The target is the EIIA enzyme of a trehalose and glucose-specific phosphotransferase system from Lactobacillaceae.

Target sequence: MKKAPAGQLTAPVTGHYLPIEQVTDEVFASKAVGDGFAIVPDEMTNTINAPVDGVVSSIFPTKHAILIKTKQGVEVLIHMGIDTVELQGAPFEMQVEADFKVKAGEPLVTIDWAQLKAADKANTIMVVSSNATFTPAEPLPAAVTTDSVIGQFDLSAE

Starting nanobody, numbered sequentially along the chain: QVQLVESGGGLVQAGGSLRLSCAASGFTGIVWRMEWYRQAPGKEREGVAEIYINGHGTRYADSVKGRFTISRDNAKNTVYLQMNSLKPEDTAVYYCNVKEYSLEAPKENYWGQGTQVTVSA

In silico complex, binder last:
Amino acid sequence: MKKAPAGQLTAPVTGHYLPIEQVTDEVFASKAVGDGFAIVPDEMTNTINAPVDGVVSSIFPTKHAILIKTKQGVEVLIHMGIDTVELQGAPFEMQVEADFKVKAGEPLVTIDWAQLKAADKANTIMVVSSNATFTPAEPLPAAVTTDSVIGQFDLSAE
Amino acid sequence: QVQLVESGGGLVQAGGSLRLSCAASGFTGIVWRMEWYRQAPGKEREGVAEIYINGHGTRYADSVKGRFTISRDNAKNTVYLQMNSLKPEDTAVYYCNVKEYSLEAPKENYWGQGTQVTVSA
Repeated sequence: MKKAPAGQLTAPVTGHYLPIEQVTDEVFASKAVGDGFAIVPDEMTNTINAPVDGVVSSIFPTKHAILIKTKQGVEVLIHMGIDTVELQGAPFEMQVEADFKVKAGEPLVTIDWAQLKAADKANTIMVVSSNATFTPAEPLPAAVTTDSVIGQFDLSAE
Repeated sequence: QVQLVESGGGLVQAGGSLRLSCAASGFTGIVWRMEWYRQAPGKEREGVAEIYINGHGTRYADSVKGRFTISRDNAKNTVYLQMNSLKPEDTAVYYCNVKEYSLEAPKENYWGQGTQVTVSA
């Protein structure tokens, strides 16, 4: 019980939990990118943490998305904000590089919230997987911190 | 280069059927939604049907519910519109619309050139 269960996810940022279906971006809400969850940050801090143990397998050139692969083979995408590819990396400062090992709770990226606001971009943080099913924790409060367990990913059949 | 090619239009008597196809090619991202629109002479283009990737459903305009069925073949990147019980009011140019998503680029939206459907009394 002191070790995190396989596939367990923690909140990448302090804020409030949002089911992926309720994200305002229809691509994510339709699960076209994968199953998962979102957090709407409270913006009291600016660091986005790893939600899971794994290896950073990709950092997108525009820094708005990071892919982590778990030991179990779950591919976890962390996507910072909505339509933030359009900002060409300006708000984001990476704290990791490709091939880094990370543990849940370790810093991945910092975000300049003011730049998102100036560009009219929503701050929603999406955590999704194209090869795993998300199960929310029970209980799961709406208000969460970076220590909060959100749920888990389990590899999809097939 | 992205290409959308509609086909299957034509002249049909009221009560008849047609099947439209839209073959989409040249995409590098996810084609996450495909749609049919129509535009009758002197009218604004209106949505007819839409279908999501991954089985997240279909939607229809009220005027076509129960008569039209949208489907897609993801392997061919092709969307179909089966039109049954056609009425003169269905006469229009039918356009497909394809929505592309990529993590590496802004969202994109593509239109075909259209195919004419004419329903005679």

All structures and changes in binding described here are computed predictions, and none has been checked by measurement.

Round 1 makes V48L, N54V, E104F and A105Y in the starting design, and the predicted binding verdict is favorable. In CDR3, Glu104 lay against the target's Phe60, and Phe104 reaches Pro61 as well, plausibly a better match for these nonpolar rings than a carboxylate. In CDR2, Val54 rests on target Lys31, which Asn54 only grazed. Framework position 48 stays off the target, and Tyr105, like the alanine, just brushes target Val85.

Elsewhere, binder Tyr52 and Tyr101 gain hydrogen bonds to target Glu26 and His79, respectively, while binder Ile53 leaves target Ala32 and binder His56 stops packing against target Ser30. No edit can be credited alone, and all four pass into the parent, the best design so far.

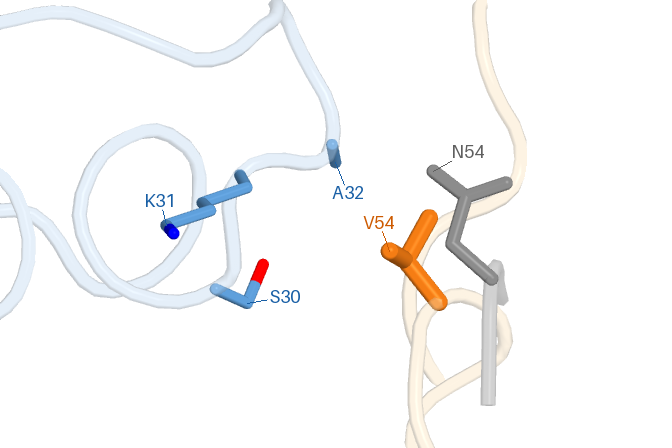
N54V beside target Ser30, Lys31 and Ala32, with the old side chain gray, the new one orange and target residues blue. These views use one predicted model apiece and draw its polar contacts as dashes; some don't hold up in repeat predictions, and the text doesn't count them.

In round 2, I30V and L103S render the binder much less potent at binding the target, as modelled. CDR3 Ser103 keeps the backbone hydrogen bond to target His64 and the contact with Phe60, but loses the leucine's reach to Leu77. A small polar side chain probably leaves this hydrophobic patch underfilled. Binder Tyr101 also loses its bond to target His79. In CDR1, Val30 skims target Ala32 as isoleucine did, and binder Trp32 now packs there. The parent stands.

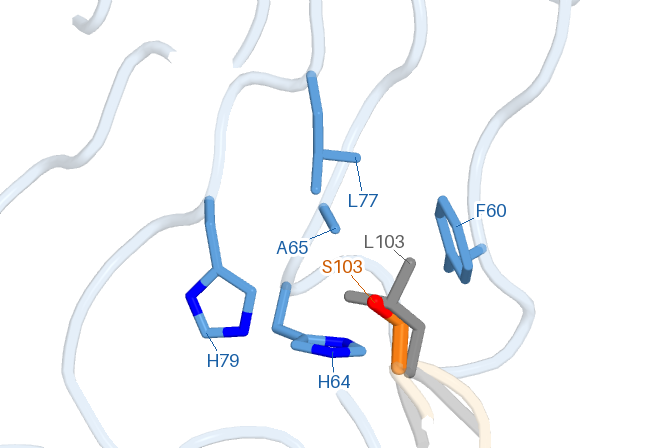
L103S among target Phe60, His64, Ala65, Leu77 and His79.

Round 3 enters I30L and Y105V; relative to the parent, predicted binding deteriorates sharply. Leu30 actually sits more firmly on target Ala32, and Val105 grazes target Val85 just as tyrosine did. The contacts do not explain the drop, and neither edit is kept.

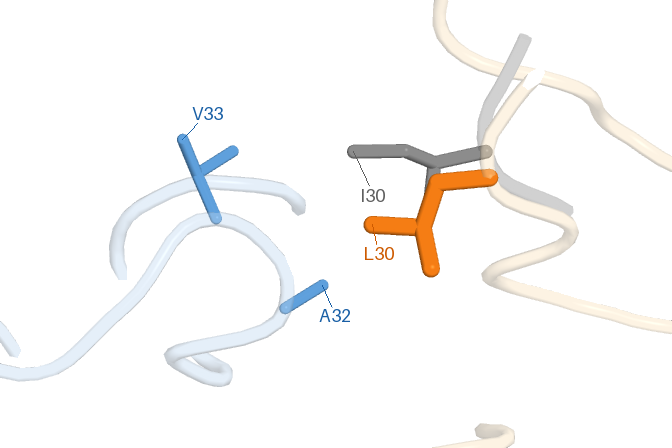
I30L next to target Ala32 and Val33.

Looking at round 4, with I30R, Y52H, Y101F and L103I, the computed verdict is strongly unfavorable. His52 loses the hydrogen bond to target Glu26 and hardly reaches Ser30. Phe101, lacking the hydroxyl, cannot bond to target His79, and it trades Phe28 for Ala32 while staying on Val27 and Val33. Ile103 retains the leucine's partners, and Arg30 remains marginal. The lost polar contacts may contribute, but the edits cannot be separated, and all are dropped.

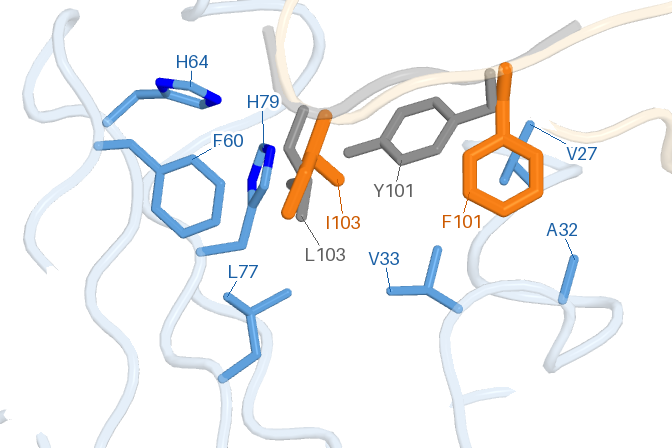
L103I and Y101F with target Val27, Ala32, Val33, Phe60, His64, Leu77 and His79.

Round 5 combines Y52D, Y101L, F104V and Y105V, which are predicted to render the binder far less potent. No reliable bound arrangement emerges, so new contacts cannot be read. The edits strip away aromatic rings that covered target Ser30, the Val27 patch, Phe60 and Pro61, and Asp52 could put negative charge near target Glu26. Either effect might undermine the interface. The parent is retained.

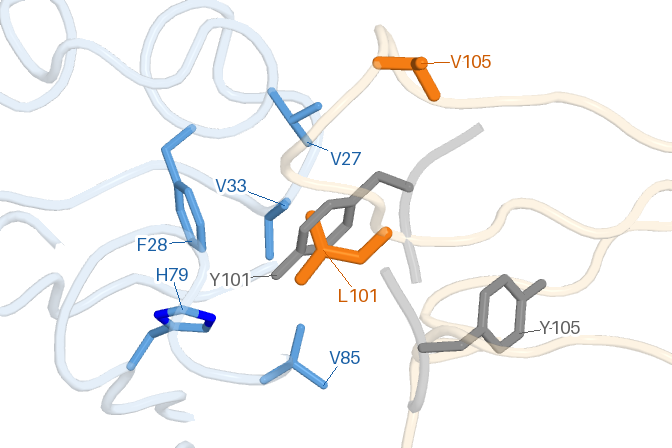
Y101L and Y105V with target Val27, Phe28, Val33, His79 and Val85.

Round 6 enters I30Y and V54T; against the parent, modelled binding falls steeply. Tyr30 loses even the light touch on target Ala32, and Thr54, similar to valine in shape but more polar, no longer holds target Lys31. The hydrogen bonds from binder Tyr52 and Tyr101 also disappear, suggesting a disturbance beyond the edited sites. Both edits are discarded.

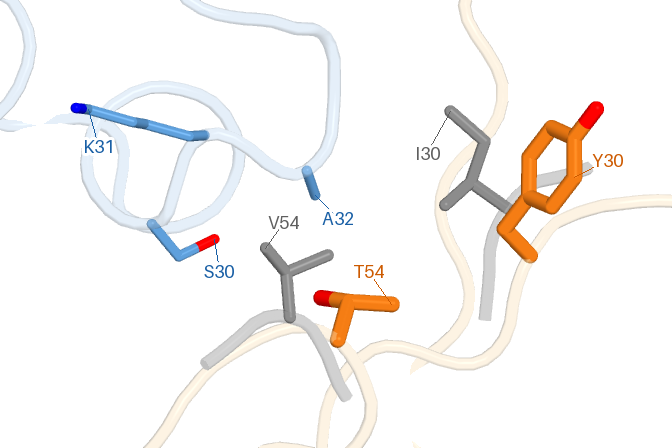
V54T and I30Y near target Ser30, Lys31 and Ala32.

For round 7, P106H and K107H in CDR3, the predicted verdict is heavily unfavorable. His106 adds a hydrogen bond to target Glu86, where proline only packed, and also contacts Asp83. His107 stays on target Val27 but gives up the lysine's salt bridges to Asp25 and Asp83, and binder Tyr101 loses its bond to target His79. Histidine is shorter than lysine and mostly uncharged, so it probably serves these acids poorly. Losing proline may also loosen the loop. The parent is unchanged.

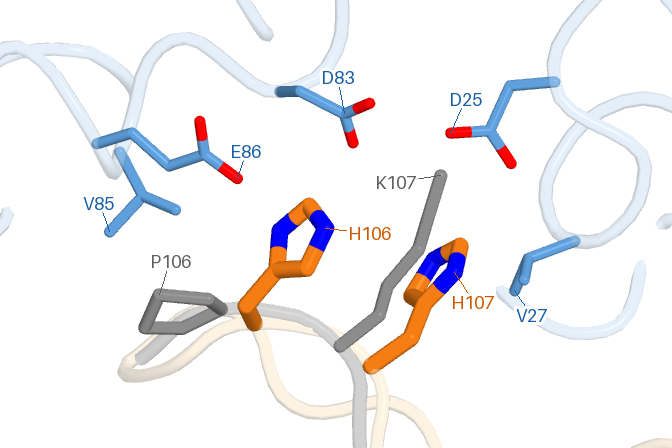
K107H and P106H with target Asp25, Val27, Asp83, Val85 and Glu86.

In round 8, I30M, Y101F, P106K and K107Y leave the binder far less potent by prediction. The complex is too uncertain to assign contacts. Tyr107 cannot form the lysine's salt bridges, and Phe101 lacks the hydroxyl that met target His79. A lysine one position earlier does not rescue this combination, which is set aside.

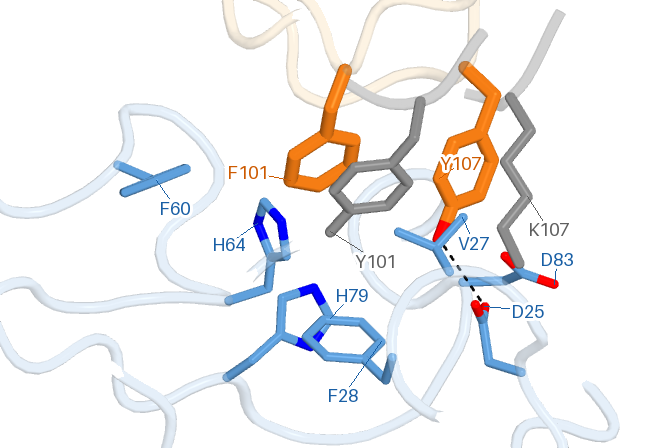
Y101F and K107Y with target Asp25, Val27, Phe28, Phe60, His64, His79 and Asp83.

Round 9 enters Y52S and Y105W; relative to the parent, predicted binding persists about unchanged. Ser52 still hydrogen-bonds to target Glu26 but leaves Ser30, while binder Val54 picks up both residues, perhaps compensating for the missing ring. Trp105 remains at the fringe of target Val85. Binder Tyr101 loses target Phe28 and its bond to His79, so that bond appears dispensable here. With no gain, the parent stays.

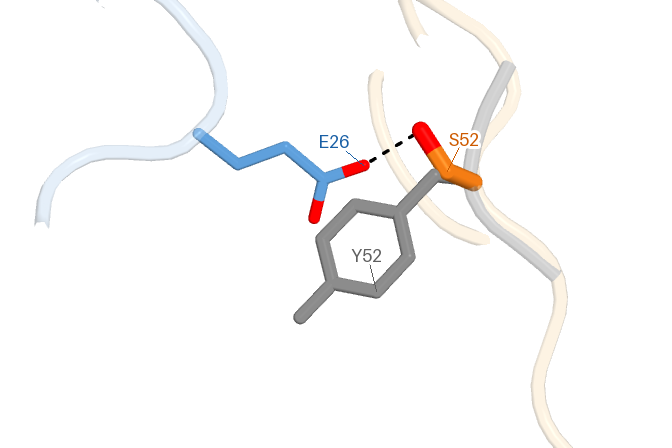
Y52S at target Glu26, with the old binder laid onto the new pose.

Looking at Y52F and Y105W in round 10, the computed binding verdict is neutral. Phe52 keeps the packing on target Ser30 without the bond to Glu26, and Trp105 again only brushes target Val85. Together with round 9, this suggests that position 52 can manage with either the ring or the hydrogen bond, at least alongside Trp105. Neither edit is adopted.

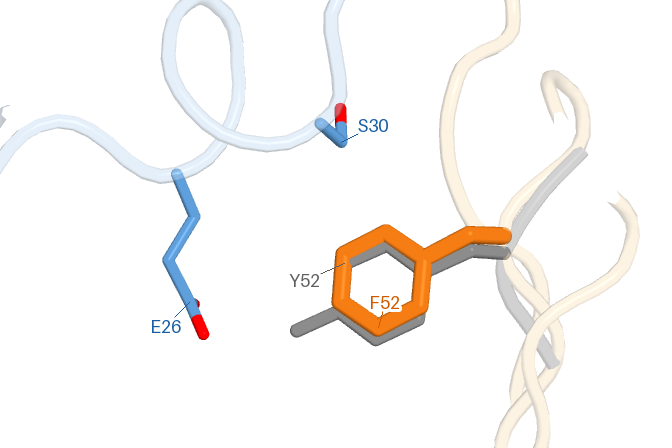
Y52F beside target Glu26 and Ser30.

In round 11, E50L in CDR2 and E108R in CDR3 are predicted to render the binder more potent. Neither position holds a lasting contact with the target before or after, so direct contacts offer no explanation. The pair removes two negative charges and adds a positive one, which may suit a target site carrying Asp25, Glu26, Asp83 and Glu86. An effect on the binder's own loops is also possible. Both edits join the parent.

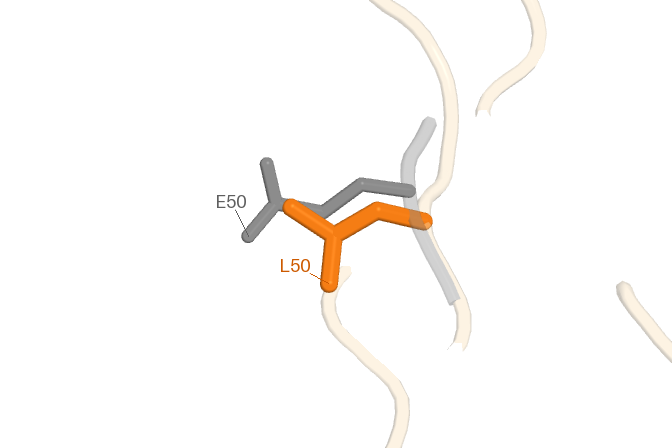
E50L, with no target residue close enough to be drawn.

Round 12 enters I53L and F104Y; relative to the updated parent, modelled binding improves. CDR2 position 53 is off the target with either side chain, and Tyr104 covers target Phe60 and Pro61 as phenylalanine did. The added hydroxyl might suit a partly exposed site, but no new hydrogen bond appears and the contacts leave the gain unexplained. Both edits carry forward into a parent whose Ile30 now rests against target Ala32.

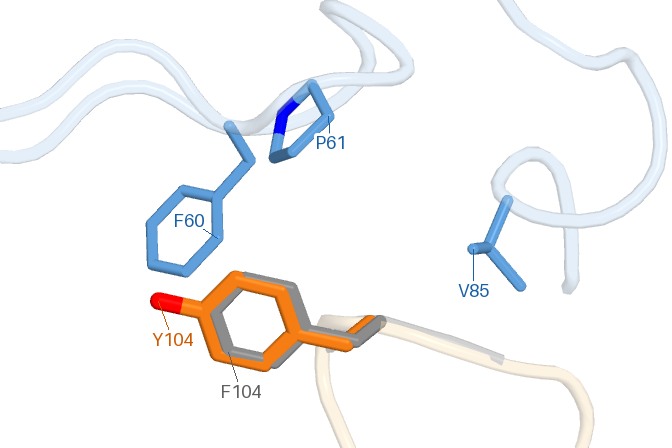
F104Y with target Phe60, Pro61 and Val85.

Looking at round 13, with Y52W, V54Y, Y101F and L103W, the predicted verdict is unfavorable. Trp103 keeps the leucine's contacts and spreads onto target Phe28, Val33 and His79. However, Phe101 loses the bond to His79, Trp52 loses its hold on target Glu26 and Ser30, and Tyr54 shifts from target Lys31 to Ala32. Binder His56 returns to target Ser30. The broader packing apparently fails to offset the other changes, and the parent stands.

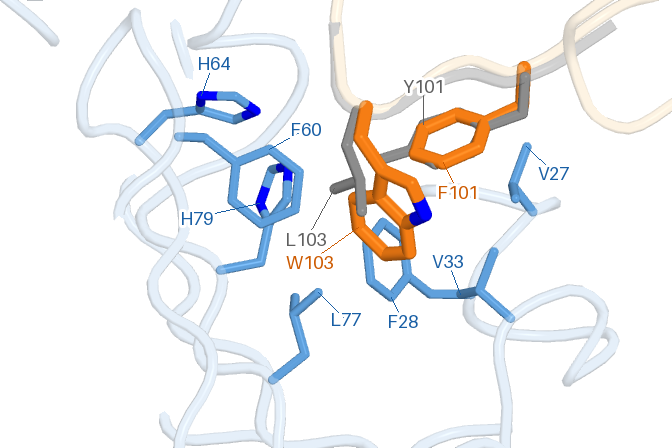
L103W and Y101F with target Val27, Phe28, Val33, Phe60, His64, Leu77 and His79.

In round 14, I30P, Y101F, L103I and Y104N render the binder much less potent in the prediction. Pro30 comes away from target Ala32, and the smaller, polar Asn104 keeps target Phe60 but not Pro61. The bonds to target His79 and Glu26 are lost from binder positions 101 and 52. Ile103 adds packing on target His64, and binder Pro106 on target Val85, but these seem insufficient compensation. Nothing is kept.

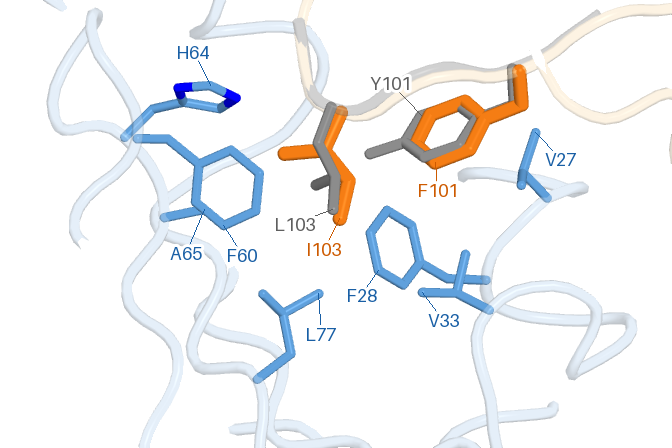
L103I and Y101F with target Val27, Phe28, Val33, Phe60, His64, Ala65 and Leu77.

Round 15 enters Y52F and V54N; against the parent, computed binding deteriorates. Phe52 again keeps target Ser30 and loses Glu26. Asn54 replaces the valine's packing on target Lys31 with hydrogen bonds to the backbone of Ser30 and Lys31, while binder Trp32 and His56 gain packing on target Ala32 and Ser30, respectively. Since Y52F was tolerated in round 10, suspicion falls on Asn54, whose bonds may not repay the cost of shedding water. That round had a different parent and included Y105W, so the inference is tentative. The parent remains.

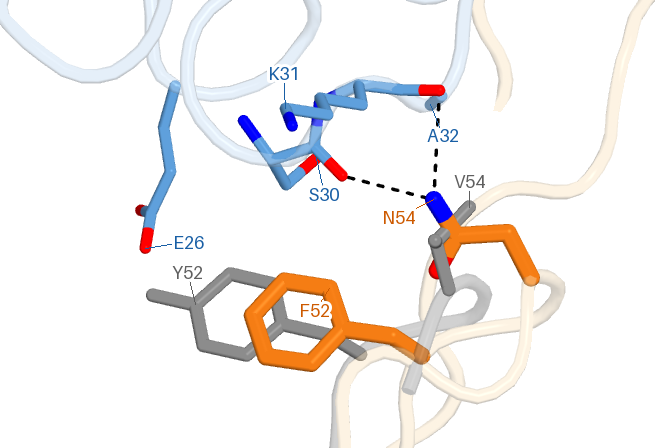
V54N and Y52F with target Glu26, Ser30, Lys31 and Ala32.

For I30P and P106I in round 16, the predicted verdict is strongly unfavorable. The model finds no dependable placement for the binder. In the parent, Ile30 lies on target Ala32 and Pro106 on target Glu86. Adding a proline to CDR1 while removing one from CDR3 could reshape either loop. Both edits are dropped.

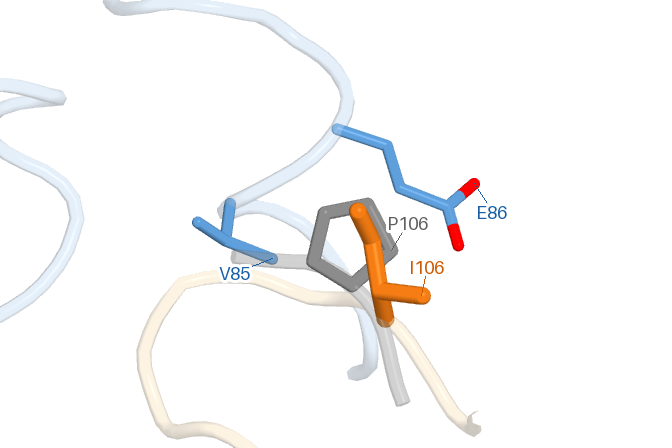
P106I near target Val85 and Glu86, with the variant laid onto the parent's pose.

In round 17, I30L, V54S, Y101L and K107D are expected to render the binder far less potent. The bound position is again too uncertain to interpret. Asp107 puts a negative charge where lysine paired with target Asp25 and Asp83, making repulsion likely. Leu101 gives up the ring that covered target Val27, Phe28 and Val33, and Ser54 offers target Lys31 less nonpolar surface. The parent is kept.

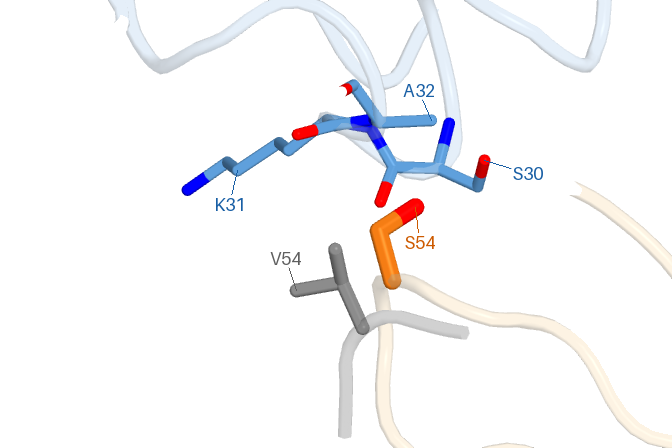
V54S near target Ser30, Lys31 and Ala32, with the variant laid onto the parent's pose.

The best design overall is the one from round 12, carrying V48L, E50L, I53L, N54V, E104Y, A105Y and E108R. It is predicted to bind far better than the start, with a confidently modelled interface.

Final sequence: QVQLVESGGGLVQAGGSLRLSCAASGFTGIVWRMEWYRQAPGKEREGLALIYLVGHGTRYADSVKGRFTISRDNAKNTVYLQMNSLKPEDTAVYYCNVKEYSLYYPKRNYWGQGTQVTVSA

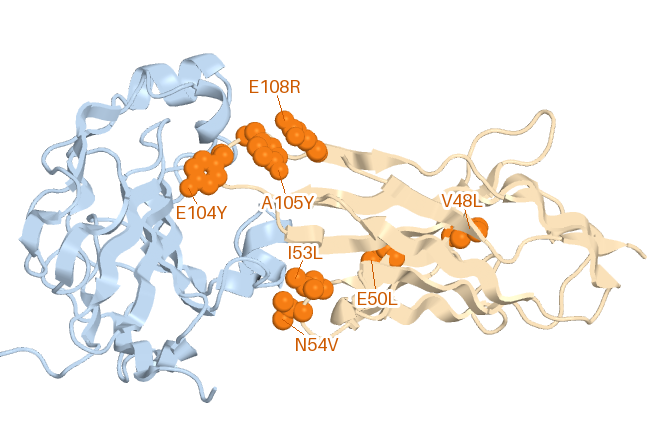
The whole final complex, with the target pale blue, the binder pale orange and side chains that differ from the start as orange spheres.

Against this target, the predictions favor a hydrophobic CDR3 core flanked by positive charge, although every round changed several residues and single-position preferences remain inferences. Binder Tyr101 covers target Val27, Phe28 and Val33 and bonds to His79. Binder Leu103 fills the patch at target Phe60 and Leu77 while its backbone bonds to His64, and an aromatic ring at binder position 104 spans target Phe60 and Pro61. Binder Pro106 rests on target Glu86, and Lys107 supplies a long, positive side chain for target Asp25 and Asp83.

In the other loops, binder Trp32 lies on target Glu26 and Val27 and binder Arg33 pairs with Glu26, though neither was varied. The models favor keeping Ile30 by target Ala32, since every variant replacing it fared much worse, and a compact nonpolar residue at binder position 54 against target Lys31. Binder position 52 tolerates serine or phenylalanine in some combinations, and position 105 accepts tyrosine or tryptophan despite little contact.

The predictions argue against small polar residues in the hydrophobic core, against replacing Tyr101, Pro106 or Lys107, and against extra negative charge near the target's acids. They also caution against treating an added contact as a gain, since several variants with new packing or hydrogen bonds are predicted to bind worse.